Biochemist: What is the target here, and what are we starting from?

Target: MDALVLIDLQNWITRMPLSPRHGAEIAARCATLAADSRAAGVPVWFVRYLDGLGPGADPAAPRNRIVSGLEVRPDEPVVTKYGLGAFDGTPLAGRLRTAGVTHVVLAGIALSHGVGVTAREAAALGFRVTVLEDATTSLSAEGHRQAVQVLKGLVTVTSSASWGVSQVEHISEP
Starting Fv, heavy then light chain: VH: EVQLVESGGGLVQPGGSLRLSCAASGFTSDLYYSHWVRQAPGKGLEWVAGINSISGSTYYADSVKGRFTISADTSKNTAYLQMNSLRAEDTAVYYCAREQFDGSIVETYWGQGTLVTVSS VL: DIQMTQSPSSLSASVGDRVTITCRASQDINDFLAWYQQKPGKAPKLLISWADSLESGVPSRFSGSGSGTDFTLTISSLQPEDFATYYCQQSAPLPWTFGQGTKVEIK

A model of the two together, with the target as the first chain:
Amino acid sequence: MDALVLIDLQNWITRMPLSPRHGAEIAARCATLAADSRAAGVPVWFVRYLDGLGPGADPAAPRNRIVSGLEVRPDEPVVTKYGLGAFDGTPLAGRLRTAGVTHVVLAGIALSHGVGVTAREAAALGFRVTVLEDATTSLSAEGHRQAVQVLKGLVTVTSSASWGVSQVEHISEP
Amino acid sequence: EVQLVESGGGLVQPGGSLRLSCAASGFTSDLYYSHWVRQAPGKGLEWVAGINSISGSTYYADSVKGRFTISADTSKNTAYLQMNSLRAEDTAVYYCAREQFDGSIVETYWGQGTLVTVSS
Amino acid sequence: DIQMTQSPSSLSASVGDRVTITCRASQDINDFLAWYQQKPGKAPKLLISWADSLESGVPSRFSGSGSGTDFTLTISSLQPEDFATYYCQQSAPLPWTFGQGTKVEIK
Repeated sequence: MDALVLIDLQNWITRMPLSPRHGAEIAARCATLAADSRAAGVPVWFVRYLDGLGPGADPAAPRNRIVSGLEVRPDEPVVTKYGLGAFDGTPLAGRLRTAGVTHVVLAGIALSHGVGVTAREAAALGFRVTVLEDATTSLSAEGHRQAVQVLKGLVTVTSSASWGVSQVEHISEP
Repeated sequence: EVQLVESGGGLVQPGGSLRLSCAASGFTSDLYYSHWVRQAPGKGLEWVAGINSISGSTYYADSVKGRFTISADTSKNTAYLQMNSLRAEDTAVYYCAREQFDGSIVETYWGQGTLVTVSS
Repeated sequence: DIQMTQSPSSLSASVGDRVTITCRASQDINDFLAWYQQKPGKAPKLLISWADSLESGVPSRFSGSGSGTDFTLTISSLQPEDFATYYCQQSAPLPWTFGQGTKVEIK
């Protein structure tokens, strides 16, 4: 079963000076991916990053909220991470397996950092992994290109159109 | 401790040129946008130009495109606005602003402004 | 470009009044809205970021609300130092765009 896993689409992160794509573009593309996934019966999972233990780690602070355009549902999982990878030190792997997920489809910010590390972790844990490169961005264009090259040797790197979530067979989740 | 100081404003004739500077001090991260915002006498705030500190990508308001150039010298912690082919409607106080990212903490700082008068 | 429309363009109020200013974006800007206060001869002062987050040192009588396209700045009990011009500003994509301003005057 496929799951769309959206990484760190938070207010402050989407405003950062990012390259090759602006964070607002990625937020909009991921909102479309999420809406299409919901319509196709593909579960949508969110990962958020909390920075340290001080004021920057307050999950209620507006800067840490997932951008409102993603329209996170009450029944959609939100997993919190405090480091680069979404799996290390979190319940994500166990929760995905309990939900029957075998194919993790990744998008979000940043491919050179949290998304890329998460992709490598997921592959090492035995998940099939697809990265939707056109729904990612990075802290620099060079870092982005390097991350794409490394990941192509390890996981499937493709586009949102090539994944084609609207064509994925619906899997009911009671 | 952090400070933005604009300079380079003055009186210039229509068709002339002027270069504004925004000197930044006390910032510890290179992750920011730098912006110029202007305010004509008795009018509202108008964003003019911006630059991404990492990529160097530049952005312009339609009213200044082709006439103004924003740049940055990261070694001097200074942003610039080169203004060419100046017109009377460019008369304004020009503010620099900086969106600074320090981890998850985002703060926007403003300078005091520098007056540009375009008049014969 | 995203257009920001403020309402009203000016208002007259007395000390102690509740004041409400609205701002509408021409397209969805999530929570990426700021409110500024500006007094004559001074640089704009940031009051609220992220639509509803008060900046340090800003009195609790100021509040912001809204998301997406419709946003509100409220002053619960107007004080003499609050007579100023207020601007909303979106920071979602570049270019930044500002509302035209709302001048709050003493009645």

Structural biologist: The target is a nicotinamidase-related amidase from Actinoplanes, perhaps only one domain of it. The binder is an antibody Fv, with H: and L: marking its chains and residues counted straight along each. Everything said here about structure and binding is computed, not measured.

Biochemist: What does the site look like?

Structural biologist: It mixes helix and loop. The target offers W12, M16 and P17 for packing, and R15, R63 and R65 for charge. In the starting model, H:F101 packs on R15, M16 and P17, and H:E99 forms a salt bridge with R15. L:W50 lies across N11, W12, R15, P62 and R63, while L:D31 and L:D52 both pair with R65.

Biochemist: Take H:Y32L first. H:Y32 sits in CDR-H1 and only grazes the target's P17. What is the expected affinity change?

Structural biologist: A large decrease, by prediction, so the starting design remains the current lead. The model finds no reliable placement for L32. The old contact is too slight to explain so big a drop; the tyrosine may matter more for shaping the loop than for touching the target.

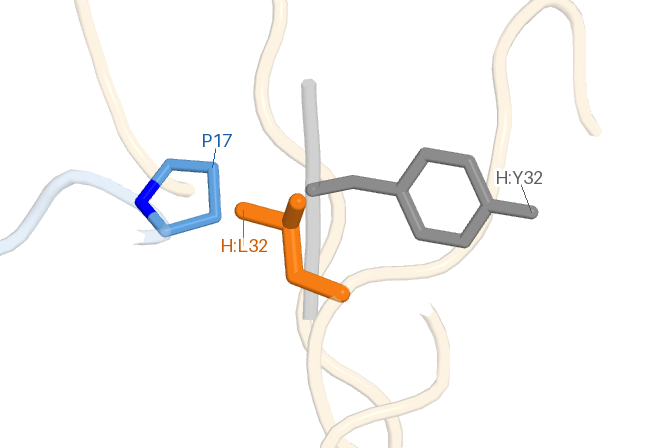
Close-up of H:Y32L near the target's P17, with the old side chain in gray, the new one in orange and the target in blue. Throughout, dashed lines are the polar contacts of just the one model drawn; the text counts only contacts that most of the models share.

Biochemist: Next door, H:Y33 packs on P17. Does H:Y33P make the binder bind the target better?

Structural biologist: No, it is predicted to bind far worse, and the lead is unchanged. The model gives no trustworthy position for P33. Proline removes the aromatic ring and also stiffens the backbone, and either could plausibly hurt.

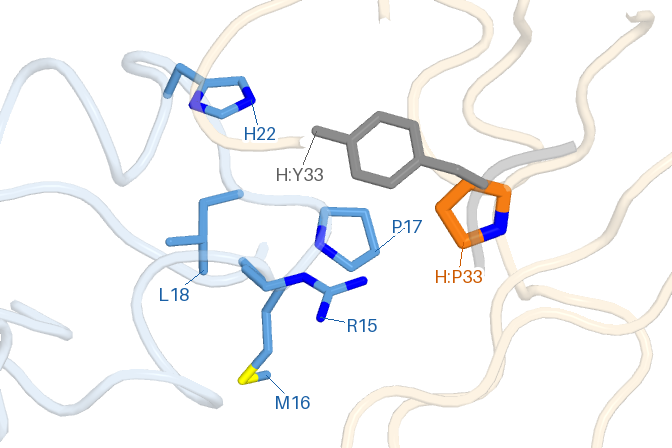
Close-up of H:Y33P, laid onto the earlier design's pose, with target residues R15, M16, P17, L18 and H22.

Biochemist: At the same position, H:Y33R swaps the ring that packs on P17 for a long, positive side chain. How does binding shift, if at all?

Structural biologist: It doesn't, according to the prediction, so the current lead stays. But the modelled pose is different: R33 now packs on the target's D88 and forms a salt bridge with it. Opposite charges attract, which may make up for the lost P17 contact, though in another binding arrangement.

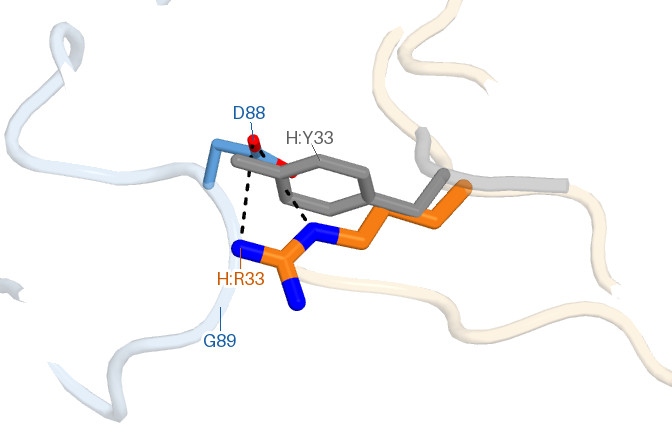
Close-up of H:Y33R, with the old binder laid onto the new pose, and target residues D88 and G89.

Biochemist: Now CDR-H3. H:F101 packs on R15, M16 and P17. Is it correct to say that H:F101M outperforms the current lead?

Structural biologist: Incorrect; it is predicted to underperform by a wide margin, and the lead stands. M101 has no dependable modelled position. Methionine is greasy and fairly large but has no ring, so the flat aromatic face is probably what is missed.

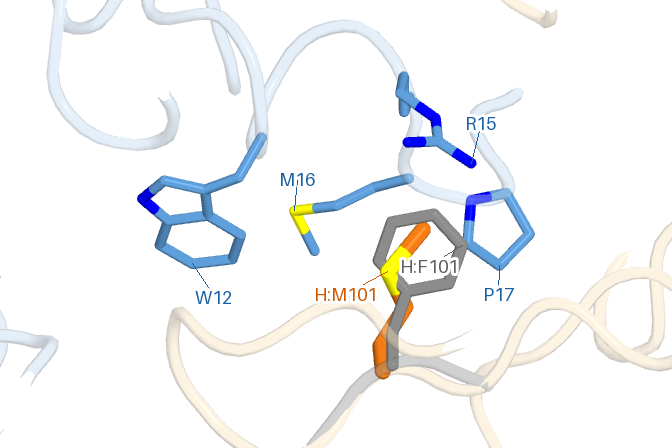
Close-up of H:F101M with target residues W12, R15, M16 and P17.

Biochemist: In CDR-H2, H:S55 just brushes the target's S19. Does binding get worse or better with H:S55Y?

Structural biologist: Worse, most likely, though this is a plain loss rather than a large one. The lead is kept. The model can't place Y55 with confidence. Tyrosine is much bulkier than serine, and there may be no room for it.

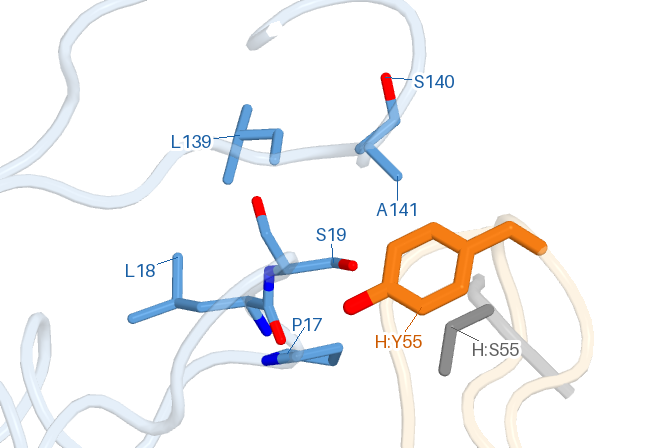
Close-up of H:S55Y with target residues P17, L18, S19, L139, S140 and A141.

Biochemist: Back to H:F101 and its packing on R15, M16 and P17. What affinity change is expected for H:F101V?

Structural biologist: A decrease, again only predicted, and the lead doesn't move. V101 isn't confidently placed either. Valine is small and has no ring. Since methionine also loses out here, greasiness alone doesn't seem to be enough.

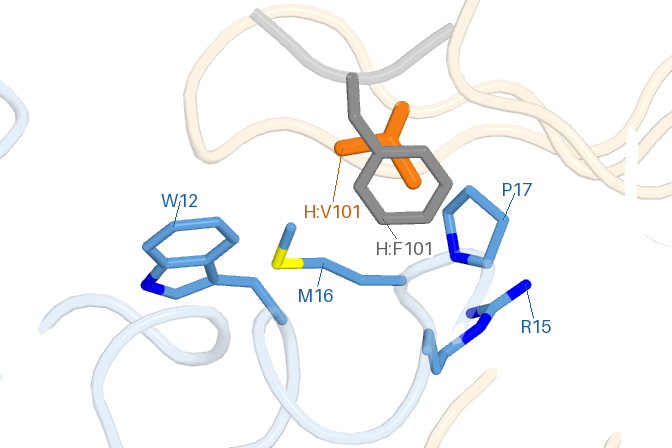
Close-up of H:F101V with target residues W12, R15, M16 and P17.

Biochemist: And H:Y33N, which puts a small polar side chain where the tyrosine packs on P17? Does it bind better?

Structural biologist: No, the prediction is that it binds worse, so the lead remains the starting design. There is no reliable pose for N33. Asparagine has neither the ring to cover P17 nor the charge that lets arginine pair with D88.

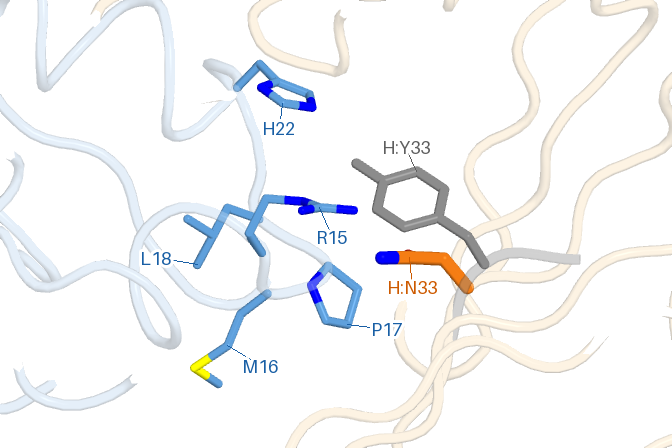
Close-up of H:Y33N with target residues R15, M16, P17, L18 and H22.

Biochemist: H:N52, in CDR-H2, also packs on P17. How does binding shift with H:N52A?

Structural biologist: Upward, by prediction, and H:N52A becomes the current lead. A52 makes only a light contact with P17, while the backbone of H:S104 gains a hydrogen bond to the target's R63. Alanine is smaller and nonpolar, which may suit a spot beside a proline, but the contacts don't fully explain the gain.

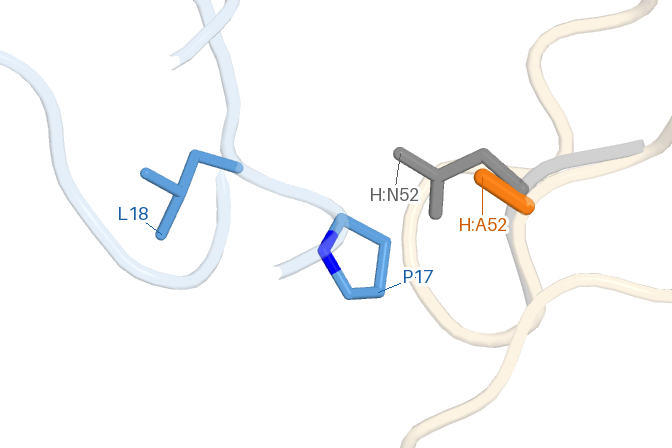
Close-up of H:N52A with target residues P17 and L18.

Biochemist: In this lead, H:S104 packs on W12, and its backbone bonds to R63. Is it correct that H:S104M outperforms it?

Structural biologist: Incorrect; it is predicted to do far worse, and H:N52A stays in front. The model has no firm position for M104. The long side chain may crowd a spot where serine sits close to the target.

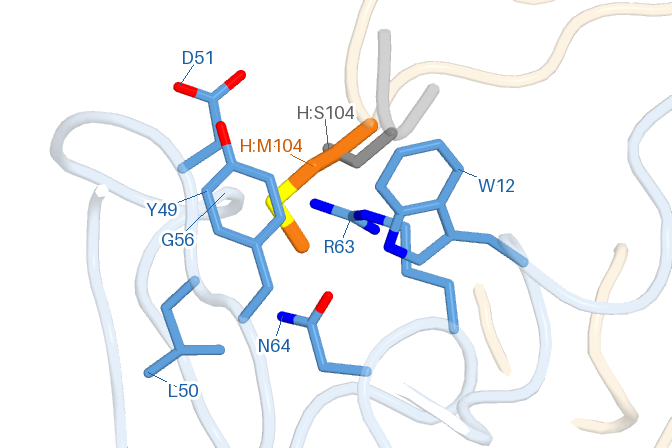
Close-up of H:S104M with target residues W12, Y49, L50, D51, G56, R63 and N64.

Biochemist: H:Y33 now packs on both M16 and P17. With H:Y33W, does binding get worse or better?

Structural biologist: Better, most likely, and the mutation joins H:N52A in the lead. W33 keeps the packing on M16 and P17, and its side chain adds a hydrogen bond to the backbone of R15. Nearby, H:S55 now packs on S140. Tryptophan offers a larger aromatic surface and can still hydrogen bond, which probably helps.

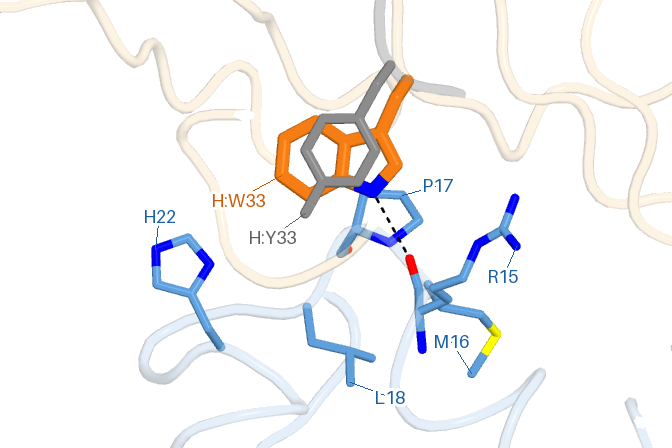
Close-up of H:Y33W with target residues R15, M16, P17, L18 and H22.

Biochemist: H:I105, in CDR-H3, packs on the target's P55 and R63. What affinity change is expected for H:I105D?

Structural biologist: An increase, the model suggests, and H:I105D is carried forward. D105 forms a salt bridge with R63 in place of the greasy packing. A negative side chain beside a positive one is the likely reason.

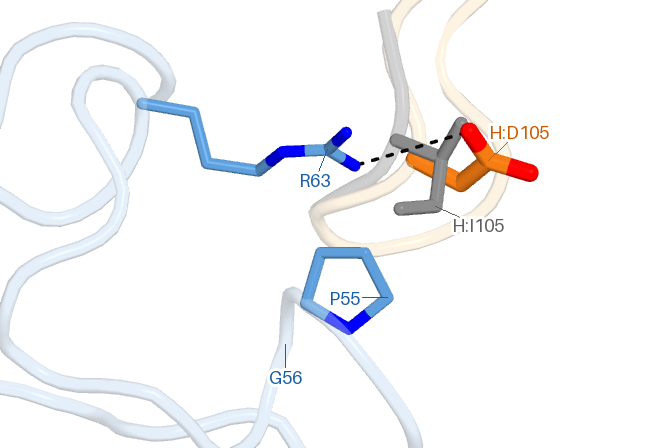
Close-up of H:I105D with target residues P55, G56 and R63.

Biochemist: Now two CDR-H2 mutations together, H:S57I and H:Y59L. H:S57 barely reaches S19; H:Y59 packs on H22 and hydrogen bonds to it. Does the pair improve binding?

Structural biologist: No, it is predicted to bind far worse, and the lead is unchanged. I57 does pack on S19, and L59 still packs on H22, but leucine's side chain can't hydrogen bond, so that link goes. The backbone bond from H:S104 to D51 disappears too. The pair doesn't show which mutation does the damage.

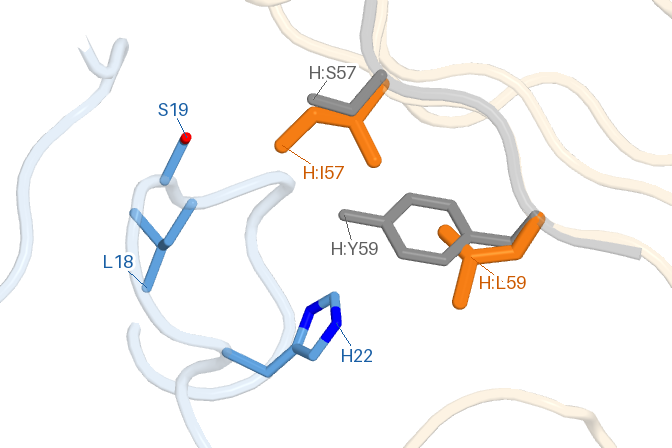
Close-up of H:S57I and H:Y59L with target residues L18, S19 and H22.

Biochemist: On the light chain, L:N30 packs on V67 and hydrogen bonds to S68 and to the backbone of G69. How does L:N30D shift binding?

Structural biologist: No shift is predicted, so the lead keeps its asparagine. D30 holds the bond to S68 and packs there, but loses V67 and G69. Elsewhere, L:S91 gains a hydrogen bond to R15, while H:W33 loses M16 and H:S55 loses S140. Gains and losses may roughly cancel.

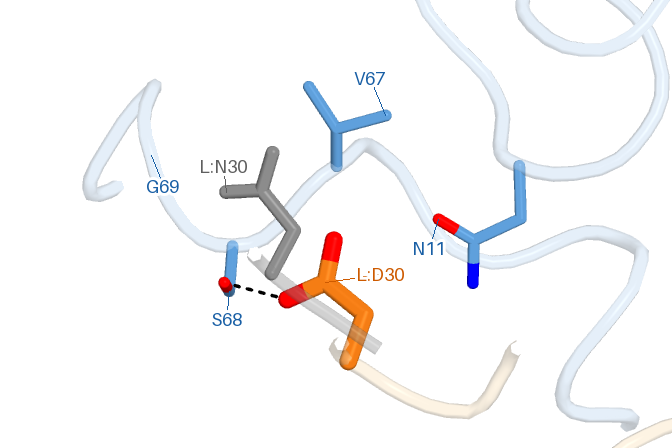
Close-up of L:N30D with target residues N11, V67, S68 and G69.

Biochemist: H:A52 now packs on P17. Is it correct to say that H:A52L, with more greasy surface, outperforms the lead?

Structural biologist: Incorrect; the predicted result is much worse, and alanine stays. L52 gets no settled position in the model. Leucine is nonpolar like alanine but larger, so size is the likely problem.

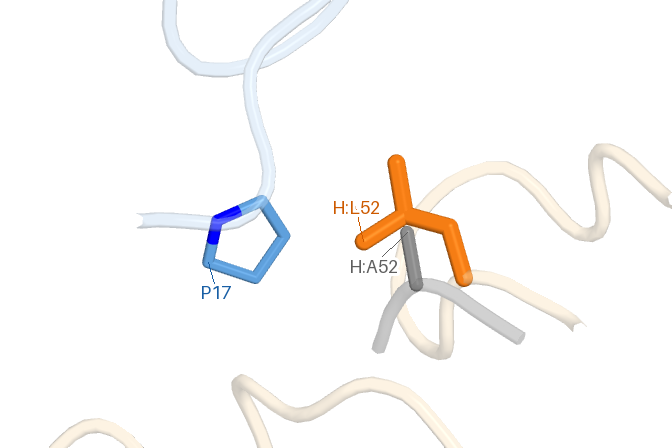
Close-up of H:A52L with the target's P17.

Biochemist: Another pair: H:S57D, where the serine barely meets S19, and L:W96Y in CDR-L3, where the tryptophan has no steady contact. Is binding worse or better?

Structural biologist: Better, most likely, and both mutations enter the lead. D57 hydrogen bonds to S19, and Y96 just touches R15. L:S91 now bonds to R15 through both backbone and side chain, and H:W33 also packs on H22, though L:P93 loses A24. The polar D57 contact is a plausible contributor, but the two mutations can't be credited separately.

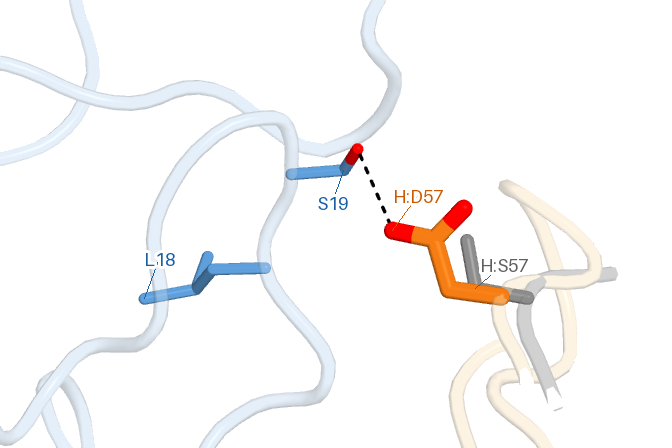
Close-up of H:S57D with target residues L18 and S19.

Biochemist: One more pair: H:S104A and L:S53Q. H:S104 packs on W12, bonds to D51 and R63 through its backbone, and reaches D51 with its side chain as well. L:S53 packs on P62. What is the expected affinity change?

Structural biologist: None to speak of, in the prediction, so the lead is kept. A104 loses only the side-chain bond to D51. Q53 still packs on P62, and adds packing on R63 and a hydrogen bond to its backbone. One change may offset the other, but the pair can't show that.

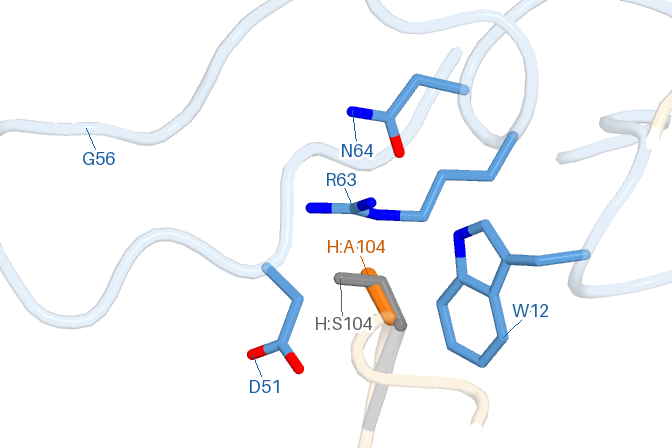
Close-up of H:S104A with target residues W12, D51, G56, R63 and N64.

Biochemist: So where does that leave the best design?

Structural biologist: It carries H:N52A, H:Y33W, H:I105D, H:S57D and L:W96Y, and is predicted to bind far better than the starting design.

Final Fv, heavy then light chain: VH: EVQLVESGGGLVQPGGSLRLSCAASGFTSDLYWSHWVRQAPGKGLEWVAGIASISGDTYYADSVKGRFTISADTSKNTAYLQMNSLRAEDTAVYYCAREQFDGSDVETYWGQGTLVTVSS VL: DIQMTQSPSSLSASVGDRVTITCRASQDINDFLAWYQQKPGKAPKLLISWADSLESGVPSRFSGSGSGTDFTLTISSLQPEDFATYYCQQSAPLPYTFGQGTKVEIK

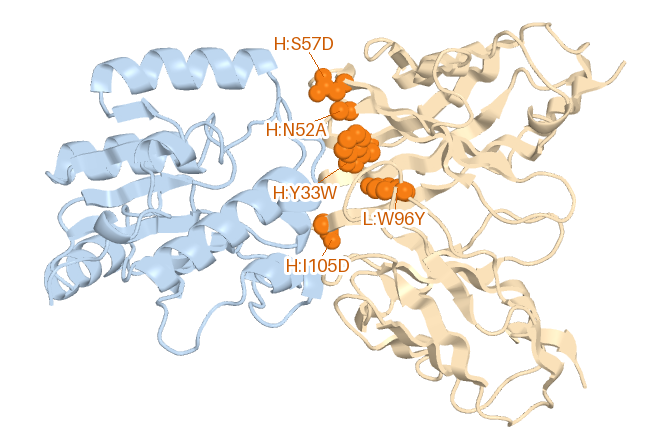
The whole final complex, with the target in pale blue, the binder in pale orange, and the side chains that differ from the start as orange spheres.

Biochemist: What does this target want from a binder?

Structural biologist: The predictions favor aromatic side chains over R15, M16 and P17. At H:33, tryptophan does best; proline and asparagine lose, and arginine holds level only by moving to another pose. At H:101, phenylalanine beats both methionine and valine. H:Y32 is best kept, even though its contact is slight.

Biochemist: And where should side chains stay small?

Structural biologist: At H:52, where alanine beats both asparagine and leucine, and at H:55, where tyrosine costs binding. H:104 rejects methionine; alanine seems tolerated, though it is only seen alongside L:S53Q.

Biochemist: What about charge?

Structural biologist: The arginines favor acidic partners. H:D105 facing R63 is the clearest case, because it is tested alone. H:E99 with R15, and L:D31 and L:D52 with R65, fit the same pattern, but none of them is varied. Aspartate at H:57 looks promising beside S19, with the doubt that it arrives together with L:W96Y. L:30 accepts asparagine or aspartate about equally.

Biochemist: And what should be avoided?

Structural biologist: Bulk at H:52, H:55 and H:104, and loss of the aromatic ring at H:101. It also seems wise not to combine greasy replacements at H:57 and H:59, though which of those two does the harm remains open. L:W50 touches five target residues and is never varied, so keeping it is the cautious choice.